The target was a SET domain protein from Chlamydiaceae, and the sequence used may cover only one domain of it. The site took in a largely hydrophobic helical face, neighbouring strands and several loops. Every structure and binding effect described here came from computation rather than experiment.

Target sequence: MKVMSSSNETIYVSLSHHWQESCPYTVQRACQLLNFQFLPSLTFKDWQVEERVRKLCRKAQKKHLVSPIAKWLGELHKHDLIMPSMPPVAICWINSYIGYGVFARERIPAWAYIGEYTGIVRYRQAIWLDENDYCFRYPLSSGLWKYFTIDSGYQGNFTRFINHSDKPNVEAIGAFQGGLFHIIIRTIQTIEAGEELCYHYGPLYWKHRKKRSEFVPEEE

Starting nanobody (VHH): QVQLQESGGGLVQAGGSLRLSCAASGSDYYFVEMGWYRQAPGKEREFVAGIDLRGKTAYADSVKGRFTISRDNAKNTVYLQMNSLKPEDTAVYYCAVYPREKNSRISFIFGGDLYWGQGTQVTVSS

Predicted complex (target, then binder):
């Protein structure tokens, strides 16, 4: 009798810009190579943050502030959120200015589920403190001036490596499942093997940062 | 402009069947999620079934095994086959769609509303 386990995850990684040279690594080894810690789902900085976020989510449900589409997507992708699996992608080196990106290893149809943006849910830091490049705003606020973020600066999954494009081929969209908001990533067009997955980070991310198109690419 | 045309519904005895359909139109849109909600008198509108462009489905627990959702992508039409109907299935059934503009560069979405049909009465007598 053969036992199939959803925890038999490998991550394809290429330390060069040649996506076809990507090799499968265990999650542990990929984390060492890419200097991050794997989180299969959202984790909270501490129990106080978790209690507060869950309470606010319950309140949002009671006040009918959770949008119908977020609820619908939560139901449609319930299995994907509970039992995540790796899509056919590889994390590949691009250059020293960009770092790594996520590339399709095979054709991925439009409107396919890619993954959840995971990380540490915490309060957003004050404005004069720099946020790292791997923060995604959580779609919930705890009143005036208090917002939550999903911090994937060290802890997260492969989606933290998805780069920006002014012409995105994936989307980040809110889904409500298990009493929490999630950020799910899915394709918005067919992606051919070797194409990079990209979404639009949004104008607030770029306010104090330079976009990829404003830098001279590293020469080979 | 998004337009929804619903059909089906009516009066049926318990144990009977009905088939609802909803055709969505709008040349500037993909209709990615399509499905059905229902609202009984004095109750809030509740999810019944949904289907995405790739055929992935979700059902409310109260209808699993009795209702089947399907779609015809060429016609942008969603169907709800309702079998083994019970009096508690009596409600106004609303077609719901989530349209996506074909030329949109928006890739970061938190929230939004479904587009709703006019509603179709389904009445199941005991």
């Amino acid at each position: 009798m053969k036992v199939m386990s959803s925890s038999n995850e490998t991550i394809y990684v290429s330390l060069s810009h040649h996506w076809q040279e990507s090799c499968p690594y265990t999650v542990q080894r990929a984390c060492q190579l890419l200097n991050f810690q794997f989180l299969p789902s959202l984790t909270f900085k501490d129990w106080q943050v978790e209690e507060r976020v869950r309470k606010l989510c319950r309140k949002a449900q009671k006040k009918h502030l959770v949008s119908p589409i977020a609820k619908w997507l939560g139901e449609l992708h319930k299995h994907d959120l509970i039992m995540p699996s790796m899509p056919p992608v590889a994390i590949c080196w691009i250059n020293s200015y960009i770092g790594y990106g996520v590339f399709a290893r095979e054709r991925i149809p439009a409107w396919a589920y890619i993954g959840e943006y995971t990380g540490i849910v915490r309060y957003r830091q004050a404005i004069w403190l720099d946020e790292n490049d791997y923060c995604f705003r959580y779609p919930l606020s705890s009143g005036l001036w208090k917002y939550f973020t999903i911090d994937s600066g060290y802890q997260g999954n492969f989606t933290r490596f998805i780069n920006h494009s002014d012409k995105p081929n994936v989307e980040a969209i809110g889904a409500f499942q298990g009493g929490l908001f999630h950020i799910i990533i899915r394709t918005i067009q067919t992606i051919e093997a070797g194409e990079e997955l990209c979404y639009h980070y949004g104008p607030l991310y770029w306010k104090h940062r330079k976009k990829r198109s404003e830098f001279v690419p590293e020469e080979e | 402009q998004v337009q929804l045309q619903e059909s089906g519904g009516g009066l049926v005895q318990a144990g009977g069947s009905l088939r609802l359909s909803c055709a969505a139109s709008g040349s500037d849109y993909y209709f990615v999620e399509m499905g059905w909600y229902r609202q009984a008198p004095g109750k809030e509108r509740e999810f019944v079934a949904g289907i995405d462009l790739r055929g992935k489905t979700a059902y409310a627990d109260s209808v699993k095994g009795r209702f089947t959702i399907s779609r015809d992508n060429a016609k942008n039409t969603v169907y709800l086959q309702m079998n083994s109907l019970k009096p508690e299935d009596t409600a106004v059934y609303y077609c719901a769609v989530y349209p996506r503009e074909k030329n949109s560069r928006i890739s970061f979405i938190f929230g939004g509303d479904l587009y709703w049909g006019q509603g179709t009465q389904v009445t199941v007598s005991s």

Numbering runs sequentially along each chain, without an antibody scheme. At the start, binder L114 lay against target P68, I69 and W72, while binder V32, L53, R54 and R100 gathered around target W111. The CDR3 backbone paired with the target strand at A172 and G174, and binder E33 and R100 formed salt bridges with target R186 and E171, respectively. Each step altered the incumbent, the best binder so far, and was judged against it.

Step 1, L53→R/A58→V/I109→L, decreased predicted affinity. Binder R53 still touched target W111, and V58 kept alanine's partners, target E75 and L76. The clearer change was in CDR3, where L109 retained the backbone hydrogen bond to target G174 but lost the one to A172, and leaned on F136 and A172 instead of I173. Isoleucine's β-branching suits an extended strand, so leucine may have supported the pairing less well. The starting design stayed.

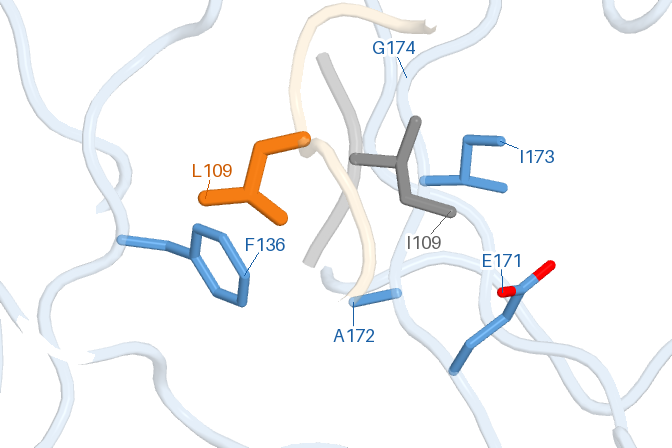
Binder I109→L beside target F136 and E171 to G174, with the old side chain gray, the new one orange and target residues blue. Dashes in these pictures mark polar contacts in a single prediction; a bond that most other predictions lack is treated as absent in the text.

Step 2, F31→I/E101→D/L114→F, was predicted to be beneficial, and all three substitutions were carried forward. Binder positions 31 and 101 had no consistent contact before or after. F114, in CDR3, met target P68, I69 and W72 just as leucine had, but an aromatic ring offers a broader face to proline and tryptophan. That made it the likeliest contributor, though it was not tested alone. Binder D52 also gained contact with target L76, and binder W116 with target P68, while binder E33 and A58 let go of target L73 and L76, respectively.

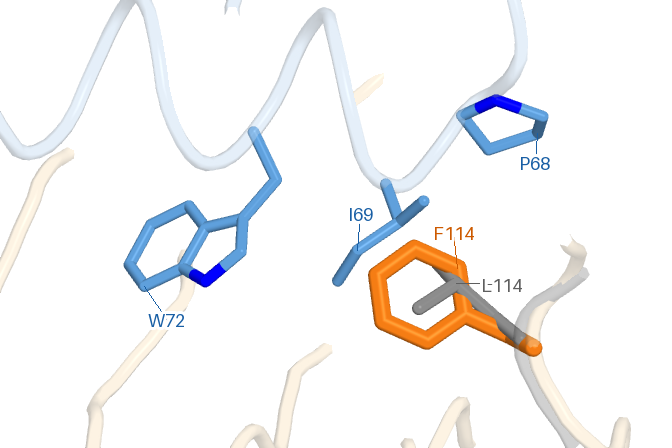
Binder L114→F with target P68, I69 and W72.

In step 3, R54→M/Y98→V/F114→S left the design much less likely to bind, by the model. In the incumbent, binder R54 lay along target P109, W111 and A112, Y98 touched target I69, and F114 covered the helix. The variant could not be placed reliably, so its contacts were unknown. Replacing two aromatic rings with valine and a small polar serine plausibly removed too much nonpolar surface.

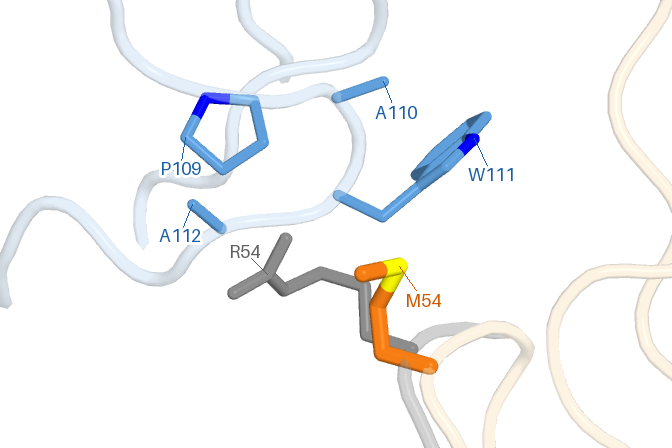
Binder R54→M at the target loop from P109 to A112.

Step 4 brought V32→G/F108→M/F110→W, which was expected to hurt badly. Binder V32 had rested on target W111 and F110 on target P139, while binder F108 only grazed the surface. No dependable complex emerged. Glycine would remove the CDR1 side chain facing the tryptophan, and the larger ring at 110 might not fit, but neither explanation could be confirmed.

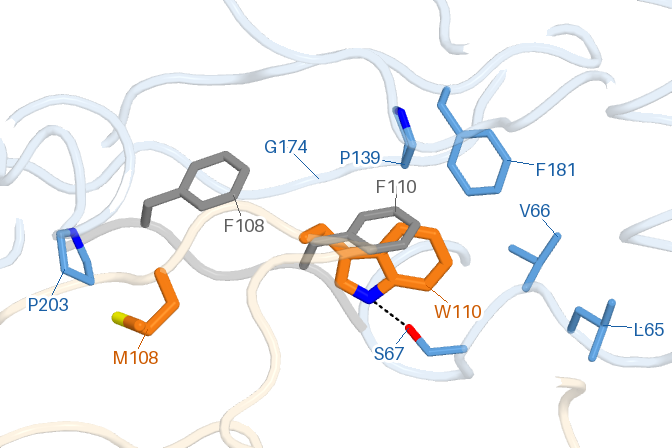
Binder F110→W and F108→M, with target residues including P139, G174, F181 and P203.

With A58→V/I106→Y/G112→P in step 5, predicted affinity increased, and this design became the incumbent. In CDR2, V58 added target L76 to alanine's contacts with W72 and E75. In CDR3, I106 had lacked a stable partner, whereas tyrosine reached target H200 and P203, both ring-shaped surfaces suited to an aromatic neighbour. Binder P112 only brushed target I69, though proline may have stiffened the loop. Elsewhere, binder Y30 met target W111, and binder S107 and D113 gained hydrogen bonds to target E171 and the I69 backbone, respectively. The credit could not be divided, and A58→V had also been part of the loss in step 1.

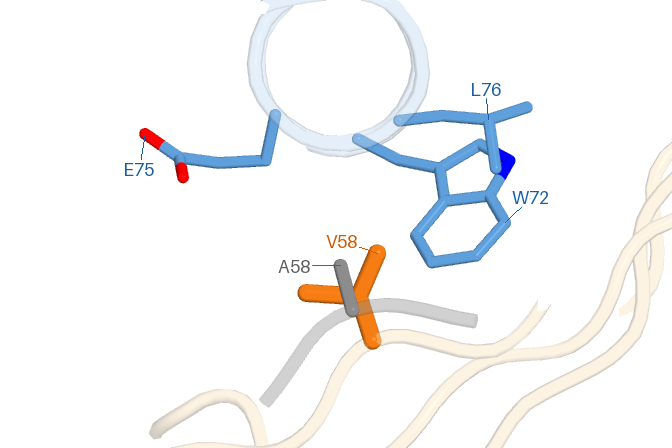
Binder A58→V next to target W72, E75 and L76.

Step 6, K56→N/Y98→R/F114→L, was predicted to be strongly deleterious. Binder K56 had lain against target L76 and hydrogen-bonded to its backbone, and Y98 had spanned target I69 and I173. The variant had no trustworthy placement. Presumably asparagine offered less reach, arginine put charge between hydrophobic side chains, and leucine covered the helix less well.

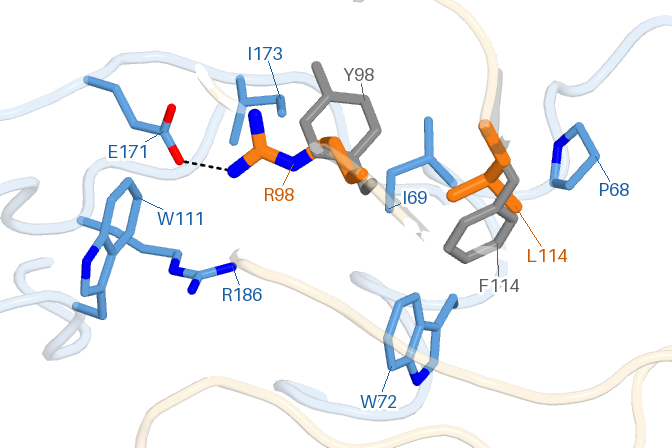
Binder Y98→R and F114→L, with target residues including P68, I69, W72 and I173.

Step 7 tried Y98→H/Y106→G/I109→F, and predicted affinity fell. The smaller H98 kept target I69 but lost I173, and G106 gave up target H200 and P203. Binder F109 sat against target P139 and F181, leaving isoleucine's partners F136, I173 and I183 and losing the backbone bond to G174. The ring may have been too bulky for the original spot along the strand.

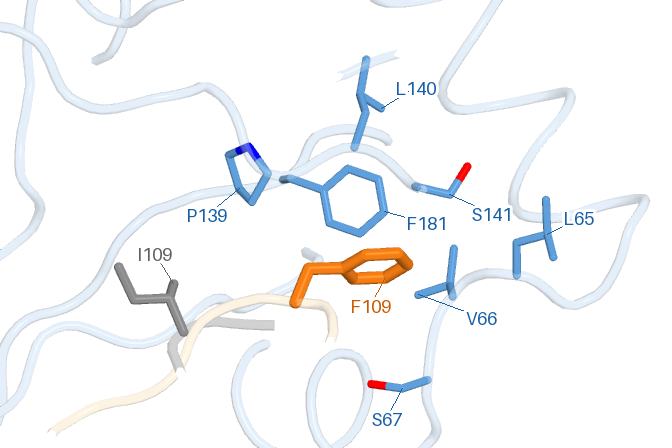
Binder I109→F near target P139, L140 and F181, with the old binder laid onto the new pose.

In step 8, E33→T/F110→N/F114→Y was predicted to be very harmful. Binder E33, in CDR1, had supplied a hydrogen bond to target W72 and the salt bridge to R186, and F110 had covered target P139, G174 and F181. With no reliable structure for the variant, the reasons could only be inferred: threonine removed the charge, asparagine removed a hydrophobic ring, and tyrosine brought a hydroxyl to a nonpolar patch.

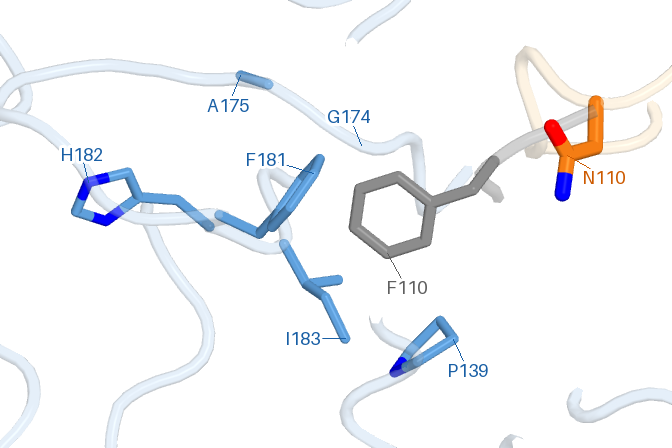
Binder F110→N near target P139, G174 and F181, with the variant laid onto the earlier design's pose.

Step 9, V32→T/I109→L/F114→L, sharply decreased predicted affinity. Binder T32 still touched target W111, and L114 still met target P68, I69 and W72. Binder L109 kept target F136 and I183 but lost I173 and the G174 backbone bond, echoing the reduced strand pairing of step 1. Target W72 also lost its hydrogen bond with binder E33 and its contact with binder V58, suggesting a looser fit around the helix.

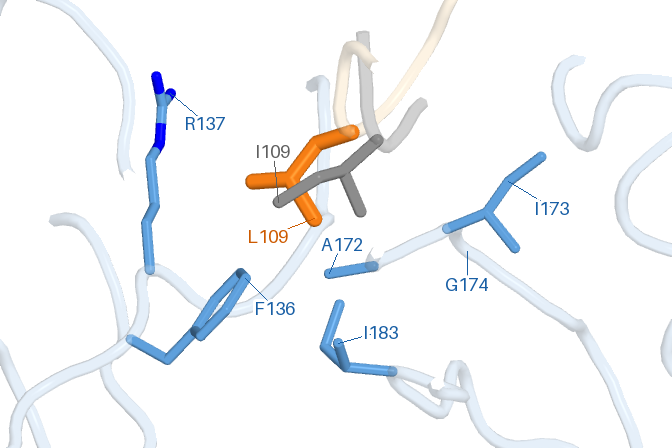
Binder I109→L among target F136, I173, G174 and I183.

After Y98→V/Y106→H/F114→M in step 10, the model rated binding far less likely. Each smaller side chain kept only part of its predecessor's footprint: V98 lost target I173, H106 lost target P203, and M114 lost target W72. The binder also shifted, leaving its E33 near target E171 and its R100 near target R186. Those like-charge pairings may have added to the cost.

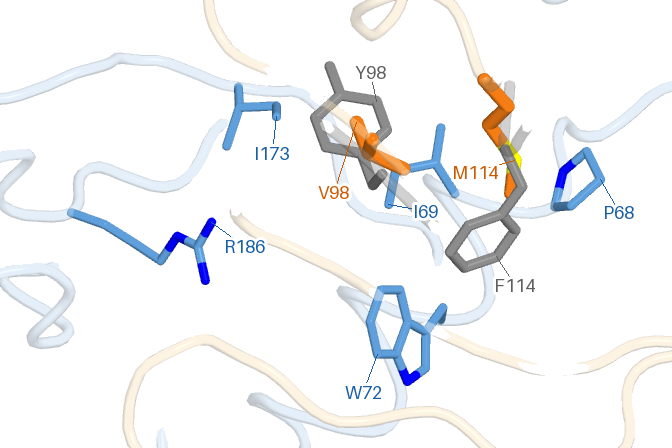
Binder F114→M and Y98→V with target P68, I69, W72, I173 and R186.

Step 11, V58→A/Y106→G/F114→L, was expected to hurt severely. It trimmed binder V58 and F114, which both touched target W72, and deleted the ring that reached target H200 and P203. The model found no convincing arrangement, perhaps because separate parts of the interface were thinned together.

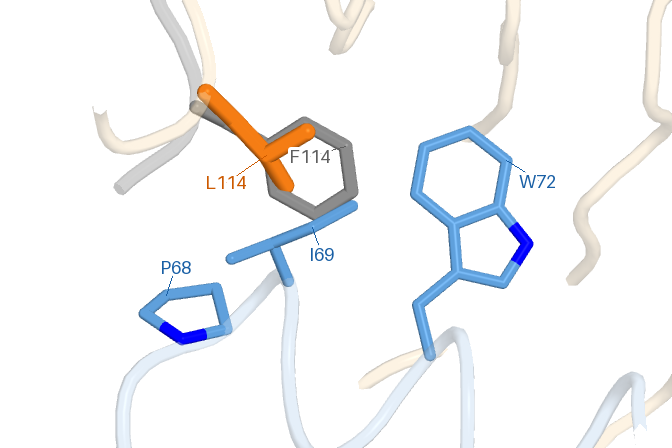
Binder F114→L beside target P68, I69 and W72.

For step 12, D52→T/I109→V/F110→L was predicted to be harmful. Binder T52 kept target L76 and added W72. V109, β-branched like isoleucine, preserved the backbone bond to target G174, although it exchanged I173 for P139. Binder L110 held target P139 but no longer reached G174 or F181. Binder Y30 also left target W111, and binder E33 lost target I69 and the W72 hydrogen bond, so the cost may have been spread over several places.

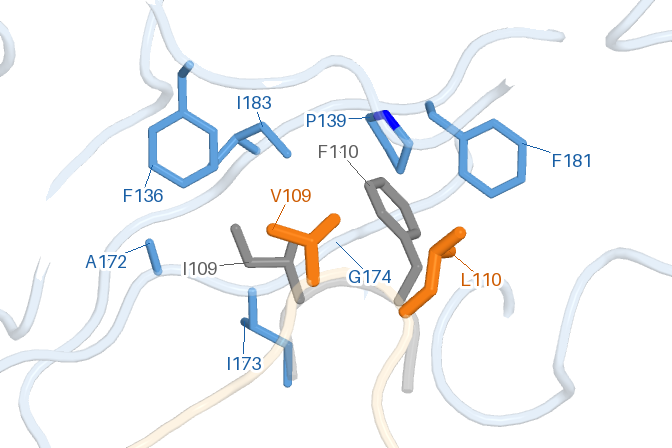
Binder I109→V and F110→L, with target residues including F136, P139, G174 and F181.

Step 13 combined Y106→G/F108→Y/F114→L, and predicted affinity dropped steeply. No credible binding geometry was obtained. Since binder F108 had no lasting contact in the incumbent, the likelier causes were the missing rings at 106, against target H200 and P203, and at 114, against the target helix.

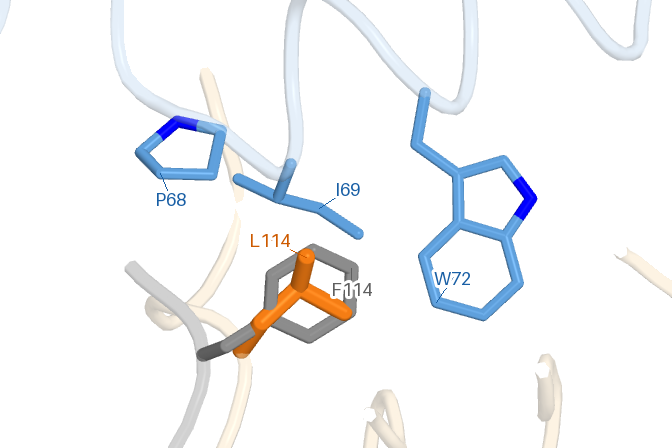
Target P68, I69 and W72 around the binder substitution F114→L.

Step 14, E33→K/R100→Y/I109→L, was predicted to be highly deleterious. Binder E33 and R100 had complemented the charges of target R186 and E171. The variant's position was too uncertain to read contacts from, but in the old arrangement lysine would face a positive arginine, and tyrosine could not form a salt bridge. Leucine at binder 109 may again have disturbed the strand pairing.

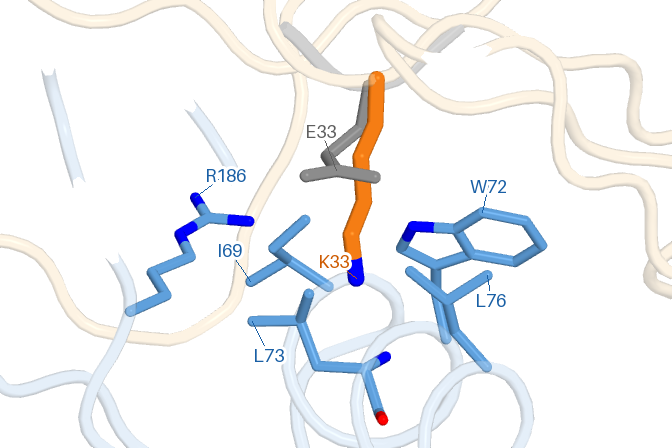
Binder E33→K near target I69, W72 and R186, with the variant laid onto the earlier design's pose.

In step 15, Y30→D/I51→Y/V58→W made binding much less likely, by the model. Binder Y30 had rested on target W111, I51 had skimmed target W72, and V58 had fitted against target W72, E75 and L76. The modelled complex was unreliable. Two large rings in CDR2 could have crowded the helix or the binder's own fold, and aspartate would be a poor substitute for a ring against tryptophan.

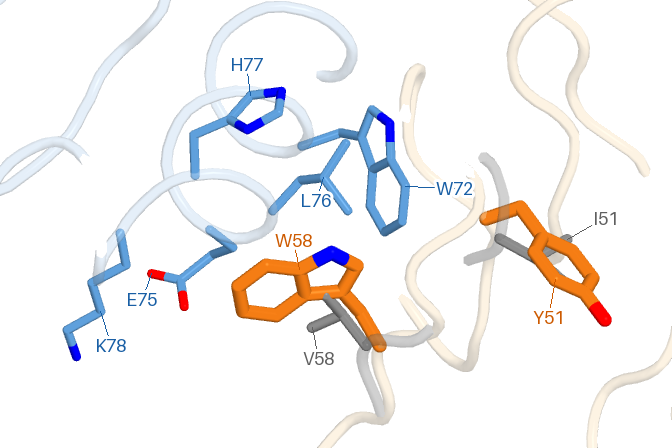
Binder V58→W and I51→Y near target W72, E75 and L76, with the variant laid onto the earlier design's pose.

Step 16, Y106→I/F108→Y/F114→L, produced a large decrease in predicted affinity. Binder I106 kept target H200 but lost P203, and Y108 made only glancing contact with the target strand. Binder L114 retained phenylalanine's partners, yet, as in step 9, target W72 lost its hydrogen bond with binder E33 and its contact with binder V58. The bond from binder S107 to target E171 disappeared too. New contacts, including binder Y37 on target W72, apparently did not compensate.

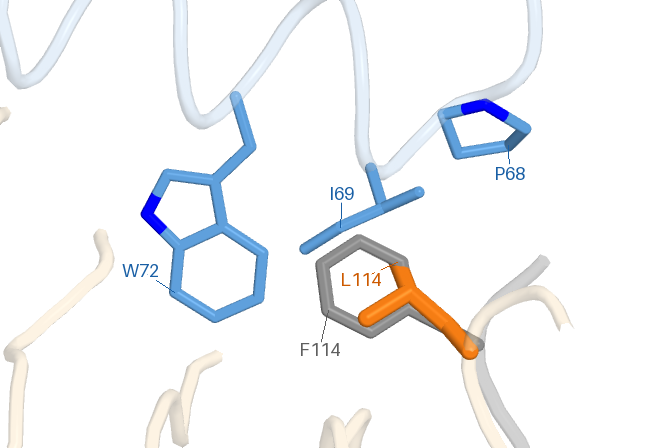
Binder F114→L at the target helix, showing P68, I69 and W72.

The best design overall came from step 5. It carried F31→I/A58→V/E101→D/I106→Y/G112→P/L114→F, had a confidently modelled interface, and was predicted to bind far better than the start.

Final sequence: QVQLQESGGGLVQAGGSLRLSCAASGSDYYIVEMGWYRQAPGKEREFVAGIDLRGKTVYADSVKGRFTISRDNAKNTVYLQMNSLKPEDTAVYYCAVYPRDKNSRYSFIFGPDFYWGQGTQVTVSS

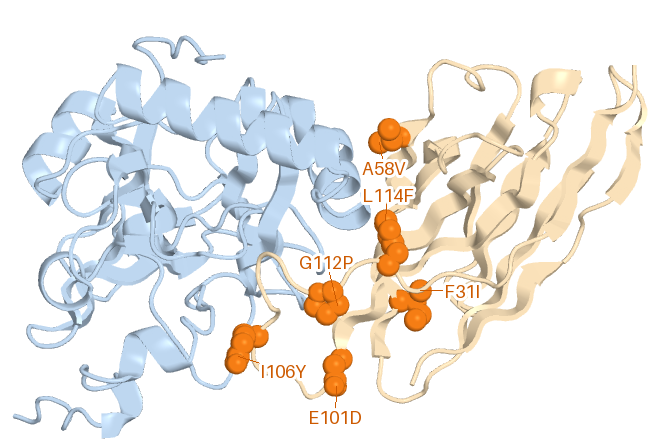
The whole final complex, with the target pale blue, the binder pale orange and side chains that differ from the start as orange spheres.

Because substitutions always came in groups, the preferences at single positions remained inferences. On the target helix, the predictions favored phenylalanine at binder 114 over target P68, I69 and W72, with a compact valine at binder 58 near target L76. Every design that replaced F114 fared much worse. Along the strands, they favored isoleucine at binder 109, with its backbone paired to target G174, and aromatic residues at binder 98 and 110 to reach target I173 and F181. At the loops, they favored binder Y106 against target H200 and P203, and binder Y30 and V32 around target W111. Charge complementarity came from an acidic residue at binder 33 facing target R186 and a basic one at binder 100 facing target E171. The changes to avoid, by these predictions, were shrinking the contacting aromatics or making them more polar, putting leucine or phenylalanine at binder 109, adding bulk at binder 51 and 58, and removing or reversing the paired charges.